# Reading a nanobody interface, swap by swap

The starting design is a 121-residue nanobody set against a mostly helical surface of a DUF3310 domain-containing protein from Campylobacter.

Target: MSIDYINKPPHYQAFGFESIKMVNIIVKEITWNGCVAAYVFNAIKYCIRAKYKNNFNQDKEKALFYIKAIIKEYEKNKNKSIKNTYKFEDIIKIENYLQRIAEKDKKLSKILKEIINENFLLAQQLIKKY

Starting nanobody: QVQLVETGGGSVQAGDSLTLSCAASERGAFNNASGWYRQVPGKEREPVAALSVILGRENYADSVEGRFTISRDNAKNTMYLRMSSLKPEDTAVYYCAAFVYVSYGSTRTYWGQGTQVTVSS

Predicted starting complex, target first:
């Protein structure tokens, strides 16, 4: 049985295997706080989902909730960063994913880039304007 | 089509430095992600260094971290690998790669023909 590509283009499935693979690359490096790993997972999830049908504002508010939680945890642990822990292959995978998102939604791709780069205050601002 | 040409290889002694260059035929070839790989005869080509423009990051194989530096010069459409504190284990053919996004999840990889680096004891 073939997948119905006409009625289900890739990005409207909200949060599929490709998104999970990308987010797993990121959150596996957050070993210092399992709650922060969960907050990052959910912030990205709700950003990706936000323009999917009639839950835009609700998902945007959920993303902002998790971004605020991340910011609070990083303020308590100012010396924590995962930017330099990614392997070569993982950086290429993340970049390819961000390019695919940018093809259809440049604003979303930039939000995700800033979350991945741990620029959470800028990500918060970009989500508010989204 | 993107063509990549490596230069700067050669024979040096352990402890020496060497800088490899990779010139691209197309403007923007290094605007996404690019990198250096190396291959020892009888082994698989392995990653050495990567540069991600979108993320603003550099990544290195554990065996070269602290010794090698990847960079690019957009005006010259050229990517570099500065290699210092070279070891005999760094002896390999070095390939540059450009990862160019074409659309809908496809990335086309362009490879140079390689440049030999030989490090003697």

Numbering is sequential along each chain, with no antibody scheme. Every structure here is computer-generated, and every effect on binding is predicted from those structures rather than measured.

In CDR2, the binder's Ile54 and Leu55 rest against target Leu98 and its neighbours, while Ser52 hydrogen-bonds to target Glu95. The binder's Pro47 and Ala50 cover target Phe88. CDR1 reaches target Glu95 and Gln99, and CDR3 runs from target Ile92 to Lys104.

## S34R/G105F

This step scores about level with the starting design, which stays. In CDR3, Gly105 only grazes the target, whereas Phe105 reaches target Glu18, Lys21, Met22, Lys93 and Tyr97. Position 34 in CDR1 makes no lasting contact either way. More touching surface need not improve the prediction.

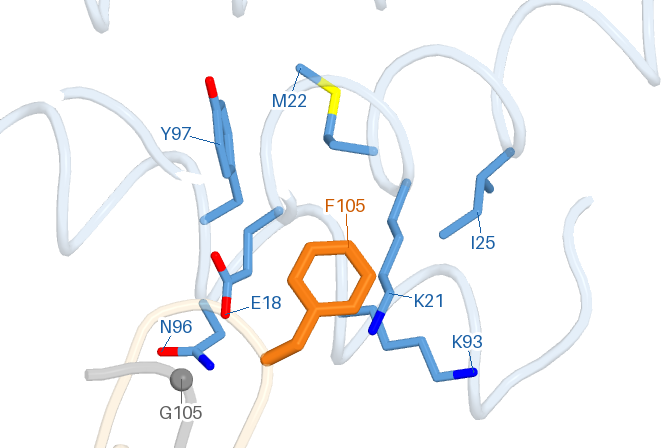
G105F near target Met22 and Tyr97, with the old binder overlaid on the new pose: old side chain gray, new orange, target residues blue. Only one of the repeated predictions is pictured each time, with dashes for its possible hydrogen bonds; a bond that most other predictions lack is treated as absent in the text.

## Y104N

Y104N is predicted to bind better and becomes the best design so far. Asn104 keeps the tyrosine's backbone hydrogen bond to target Glu103 but gives up contact with target Lys104. The binder's Gly105 gains a backbone bond to target Asn96, while its Asn32 loses a bond to target Gln99. The loop may settle more comfortably, though the contacts offer no clear explanation.

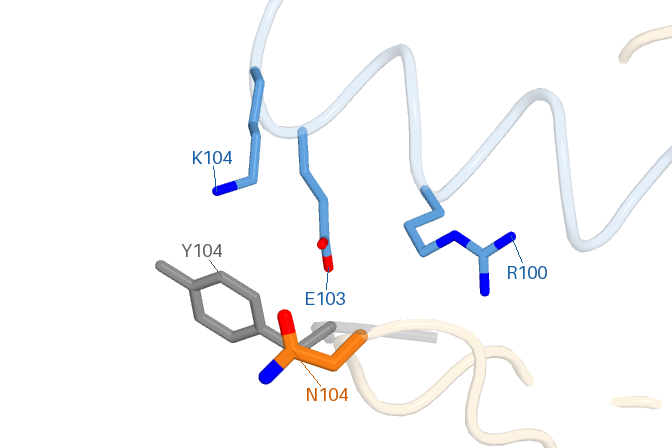
Y104N beside target Arg100, Glu103 and Lys104.

## Y101S/N104W

The pair is expected to enhance affinity greatly and is carried forward. Both CDR3 positions let go of target Glu103. Ser101 replaces a broadly contacting ring with hydrogen bonds to target Asn96 and Arg100. Trp104 lies against target Glu18, Met22, Tyr97, Arg100 and Ile101, and bonds to the Glu18 backbone.

Tryptophan offers a wide nonpolar face plus a hydrogen-bond donor, which plausibly suits this mixed patch. The serine may give it room, so the credit belongs to the pair.

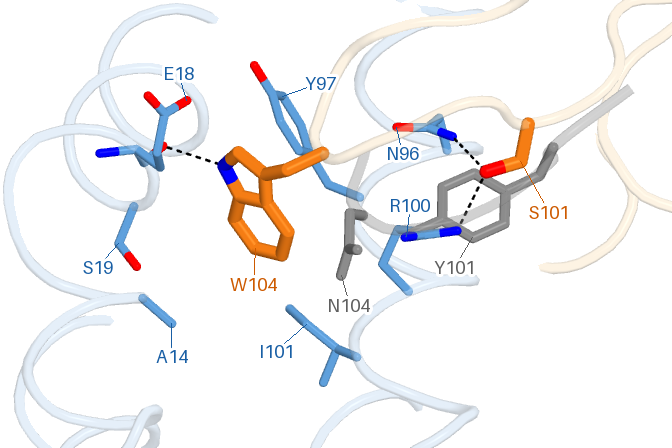
Y101S/N104W near target Glu18, Asn96, Tyr97 and Arg100, with the old binder overlaid on the new pose.

## V53T/I54Y/S101Q/W104H

These swaps score far below the best design so far and are dropped. Tyr54 keeps the isoleucine's contacts and adds a bond to target Ser109, but Thr53 loses a backbone bond to target Glu95. Gln101 loses the serine's hydrogen bonds, and His104 merely brushes target Arg100. The loosened CDR3 is a likely cause, though no swap is isolated.

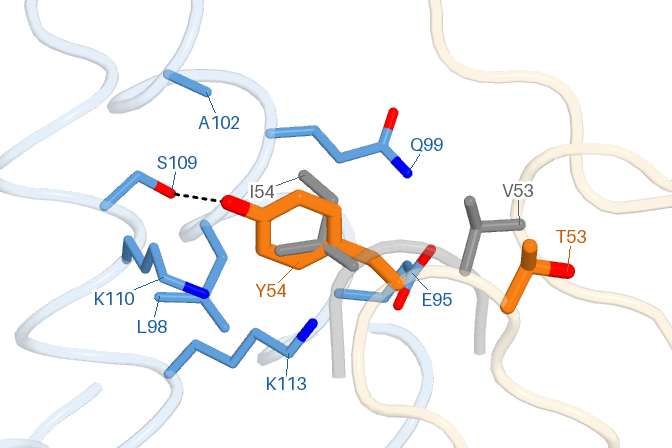
V53T and I54Y near target Glu95, Leu98 and Ser109.

## A33M/N59R

This variant comes out behind in the prediction and is not kept. In CDR1, Met33 adds target Ile91 to the alanine's contacts. In CDR2, Arg59 adds target Phe88 and a bond to the target Tyr86 backbone. Meanwhile the binder's Leu55 loses its backbone bond to target Glu95. Bulkier side chains may disturb the fit, but the cause is uncertain.

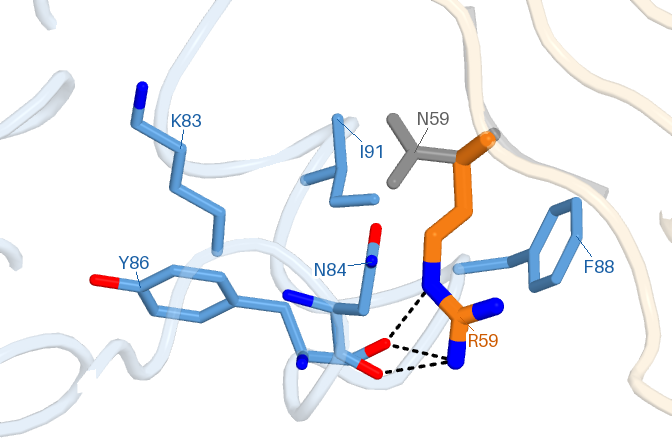
N59R beside target Tyr86, Phe88 and Ile91.

## S52K/W104D

Predicted binding is far worse, and the pair is discarded. The model cannot place this binder reliably, so there are no new contacts to read. Lysine may crowd the spot where Ser52 meets target Glu95. Aspartate removes the tryptophan ring and could bring negative charge near target Glu18.

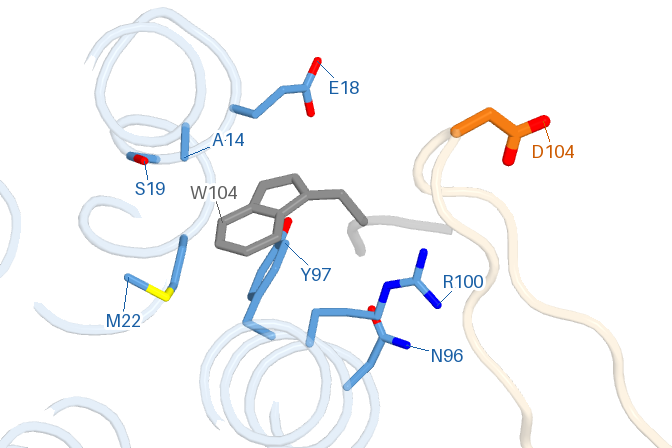
W104D overlaid on the earlier pose, near target Glu18, Tyr97 and Arg100.

## I54A

The prediction hardly moves, so Ile54 stays. Ala54 loses target Gln99 and Lys113 but still touches target Leu98 and keeps its backbone bond to target Glu95. The bulk of isoleucine appears dispensable here.

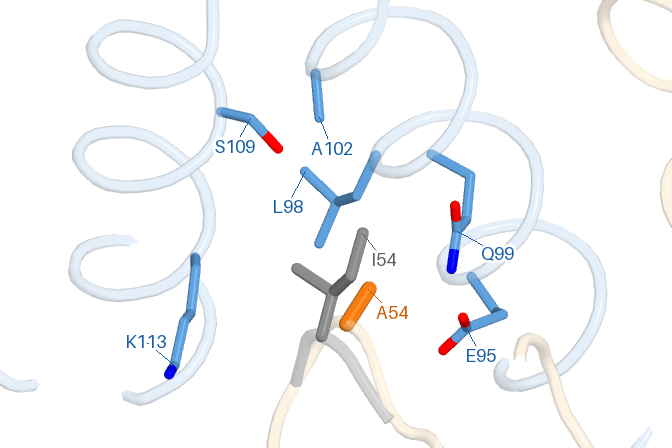
I54A near target Glu95, Leu98, Gln99 and Lys113.

## N32R

N32R is expected to reduce affinity and is set aside. In CDR1, Asn32 rests against target Gln99, whereas Arg32 only skims that residue and target Glu95, forming no salt bridge. The binder's Leu55 again loses its bond to Glu95. A nearby opposite charge does not guarantee a pairing.

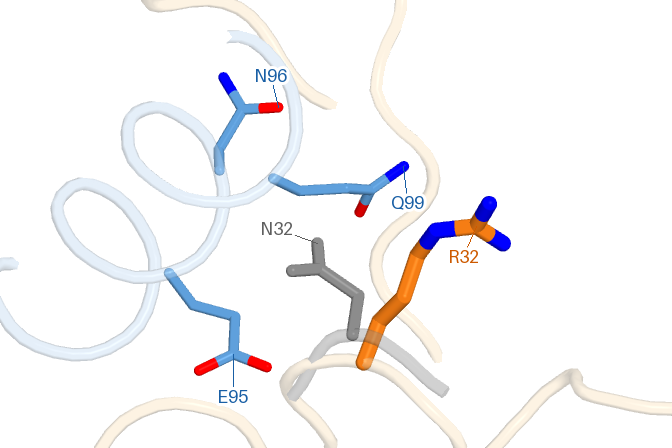
N32R near target Glu95, Asn96 and Gln99.

## L55S/F99Y/S101D/G105Y

This set falls far behind in the prediction and is abandoned. The binder shifts position: Tyr99 moves from target Ile92 to Asn96 and Gln99, while Asp101 and Tyr105 engage target Lys106. Ser55 holds no lasting contact, where leucine met target Ile94, Leu98 and Ile116. Losing that hydrophobic anchor may matter, but the other swaps cloud the inference.

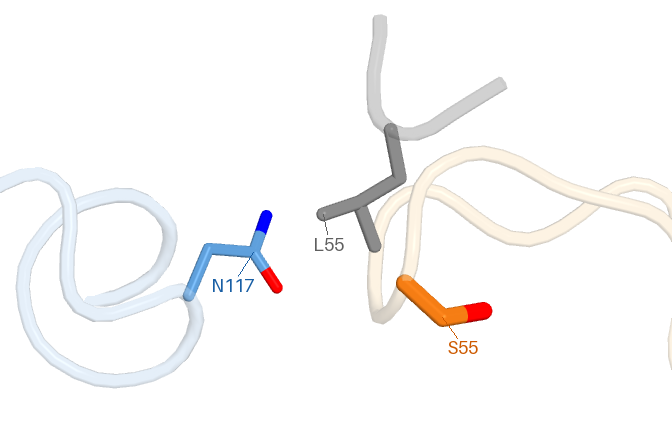
L55S near target Asn117, with the old binder overlaid on the new pose.

## G105A

G105A scores much the same as the best design so far and is not adopted. Like glycine, Ala105 only brushes target Asn96 and Tyr97. The added methyl group seems to be tolerated without contributing.

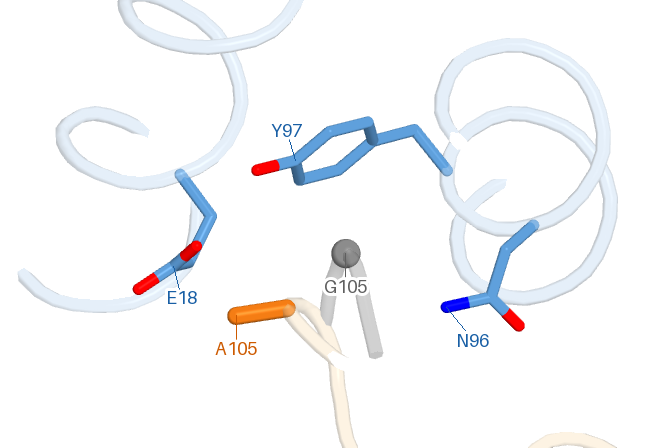
G105A near target Glu18, Asn96 and Tyr97.

## S52A/I54E/G56E/T107I

Together these are predicted to bind better, and all are carried forward. Glu54 keeps target Leu98 and the backbone bond to target Glu95, adding a salt bridge to target Lys106 and a hydrogen bond to target Ser109. Glu56 pairs with target Lys113, where glycine had no lasting contact. Ala52 still touches target Glu95, and in CDR3 Ile107 adds target Ile92 to the threonine's contact with Asn96.

Acidic side chains facing lysines are a plausible source of the gain, but the nonpolar swaps may share in it.

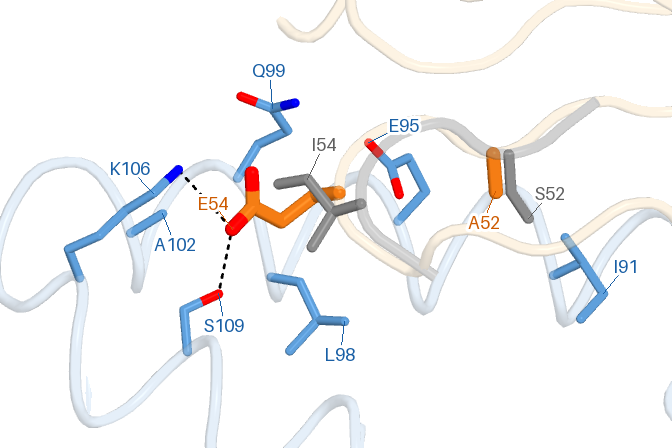
S52A and I54E near target Glu95, Leu98, Lys106 and Ser109.

## L55P

Proline scores far below the new best design and is rejected. No dependable pose emerges. Leu55 sits among target Ile91, Ile94, Leu98, Lys113 and Ile116, with backbone bonds to target Glu95 and Asn117. Proline is shorter, constrains the loop and lacks a backbone NH, so it probably disrupts both packing and bonding.

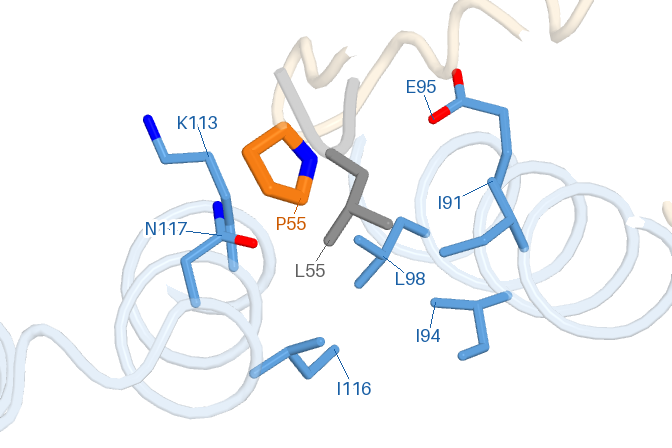
L55P overlaid on the earlier pose, among target Ile94, Glu95, Leu98 and Ile116.

## S103Q/G105I

Expected affinity is essentially unchanged, and neither swap is kept. Gln103 retains the serine's backbone bond to target Asn96 and adds one to target Arg100. Ile105 trades the glycine's bond to Asn96 for contact with target Lys21, Lys93 and Tyr97. Again, filling this space brings no evident benefit.

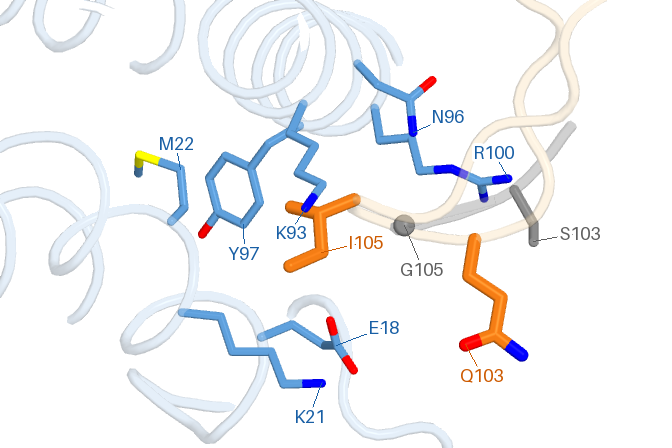
S103Q/G105I near target Lys21, Asn96, Tyr97 and Arg100.

## V53L/E56R

This pair is predicted to bind worse and is left behind. Leu53 preserves the valine's backbone bond to target Glu95. Arg56 replaces the salt bridge to target Lys113 with a close approach of positive charges. Repulsion is the likelier explanation, although the leucine is not tested alone.

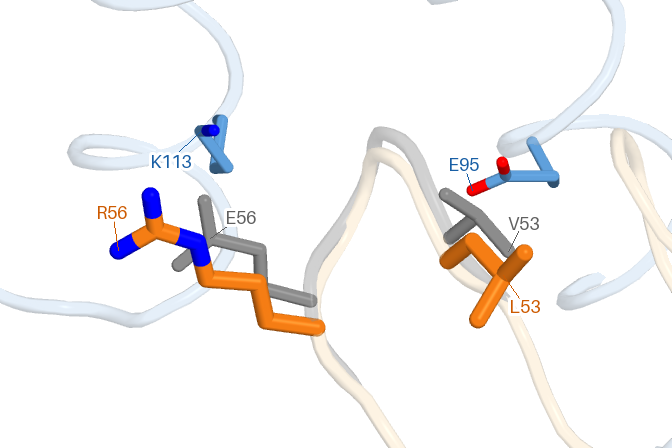
V53L/E56R beside target Glu95 and Lys113.

## N32G/L55M

The result is a near tie in the prediction, so the best design so far stands. Gly32 is as peripheral as the asparagine has become. Met55 loses target Lys113 but retains the leucine's hydrophobic partners and backbone bonds, suggesting that a similarly sized nonpolar side chain can serve.

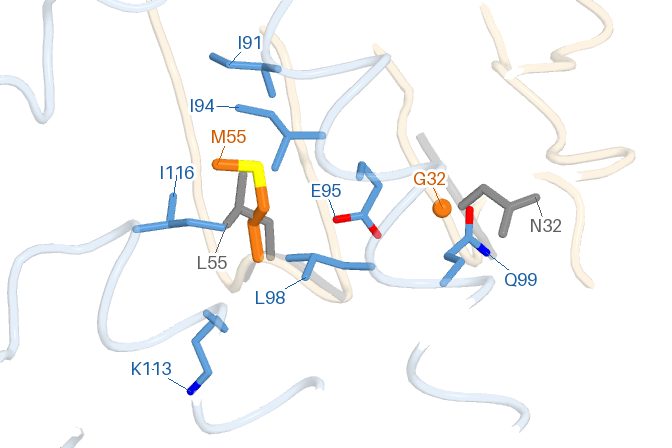
N32G/L55M near target Gln99, Ile94, Leu98 and Ile116.

## L55Q

L55Q is expected to reduce affinity sharply and is dropped. Gln55 keeps the backbone bonds and even adds hydrogen bonds to target Ile91 and Glu95, yet it loses target Leu98, Lys113 and Ile116. Glutamine is close to methionine in size, so the contrast suggests that this site needs nonpolar character.

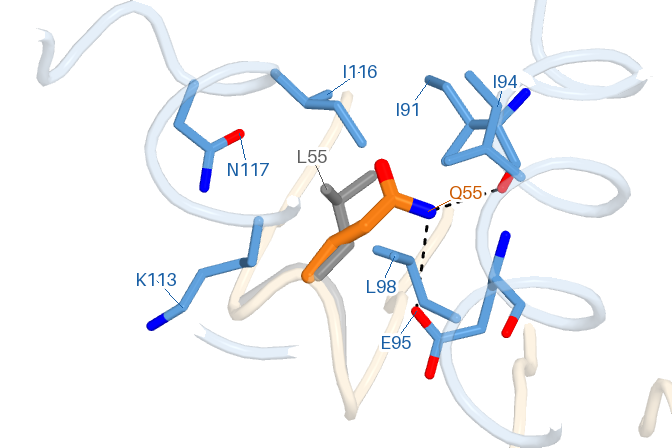
L55Q among target Ile91, Glu95, Leu98 and Ile116.

## N32K/E56W/S101Y/W104M

This combination scores far below the best design so far and is not retained. Lys32 gains contact with target Gln99, and Tyr101 lies against target Asn96 and Arg100. However, Trp56 forfeits the salt bridge to target Lys113, and Met104 keeps none of the tryptophan's contacts. Either loss could contribute.

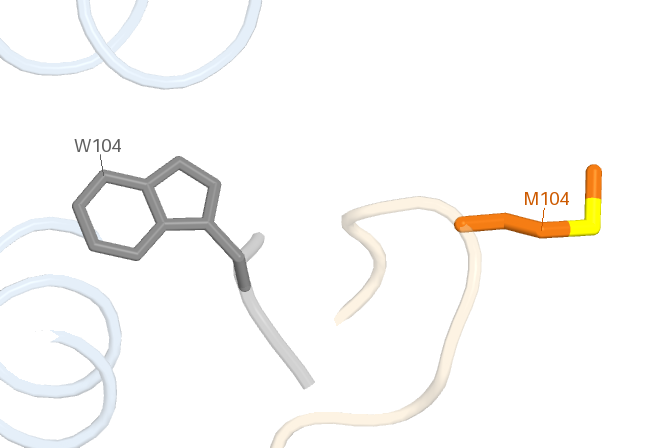
W104M, with the old binder overlaid on the new pose and no target residue near enough to draw.

## What this target wants

The best design overall carries S52A/I54E/G56E/Y101S/W104 substitutions and T107I, with Trp104 reached by way of asparagine. It is predicted to bind far better than the start, with a confidently modelled interface.

Final nanobody: QVQLVETGGGSVQAGDSLTLSCAASERGAFNNASGWYRQVPGKEREPVAALAVELERENYADSVEGRFTISRDNAKNTMYLRMSSLKPEDTAVYYCAAFVSVSWGSIRTYWGQGTQVTVSS

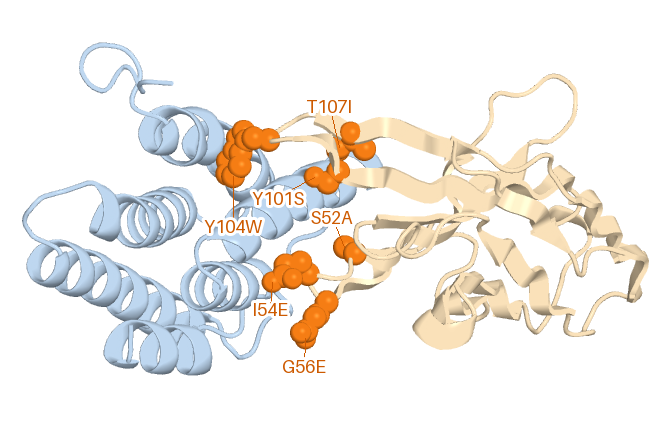
The final complex, with the target pale blue, the binder pale orange and side chains that differ from the start as orange spheres.

In CDR2, the predictions favor leucine or methionine at binder position 55, against target Ile91, Ile94, Leu98 and Ile116, with backbone bonds to target Glu95 and Asn117. They also favor glutamates at 54 and 56, facing target Lys106 and Lys113, alongside a small residue at 52.

In CDR3, they favor Trp104 against target Glu18, Tyr97, Arg100 and Ile101, a small polar Ser101 bonding to target Asn96, and Ile107 against target Ile92. Apart from position 55, these preferences rest on grouped swaps.

The predictions argue against proline or polar residues at binder position 55, arginine at 32, positive charge near target Lys113, and giving up Trp104. Extra bulk at 105 shows no predicted benefit.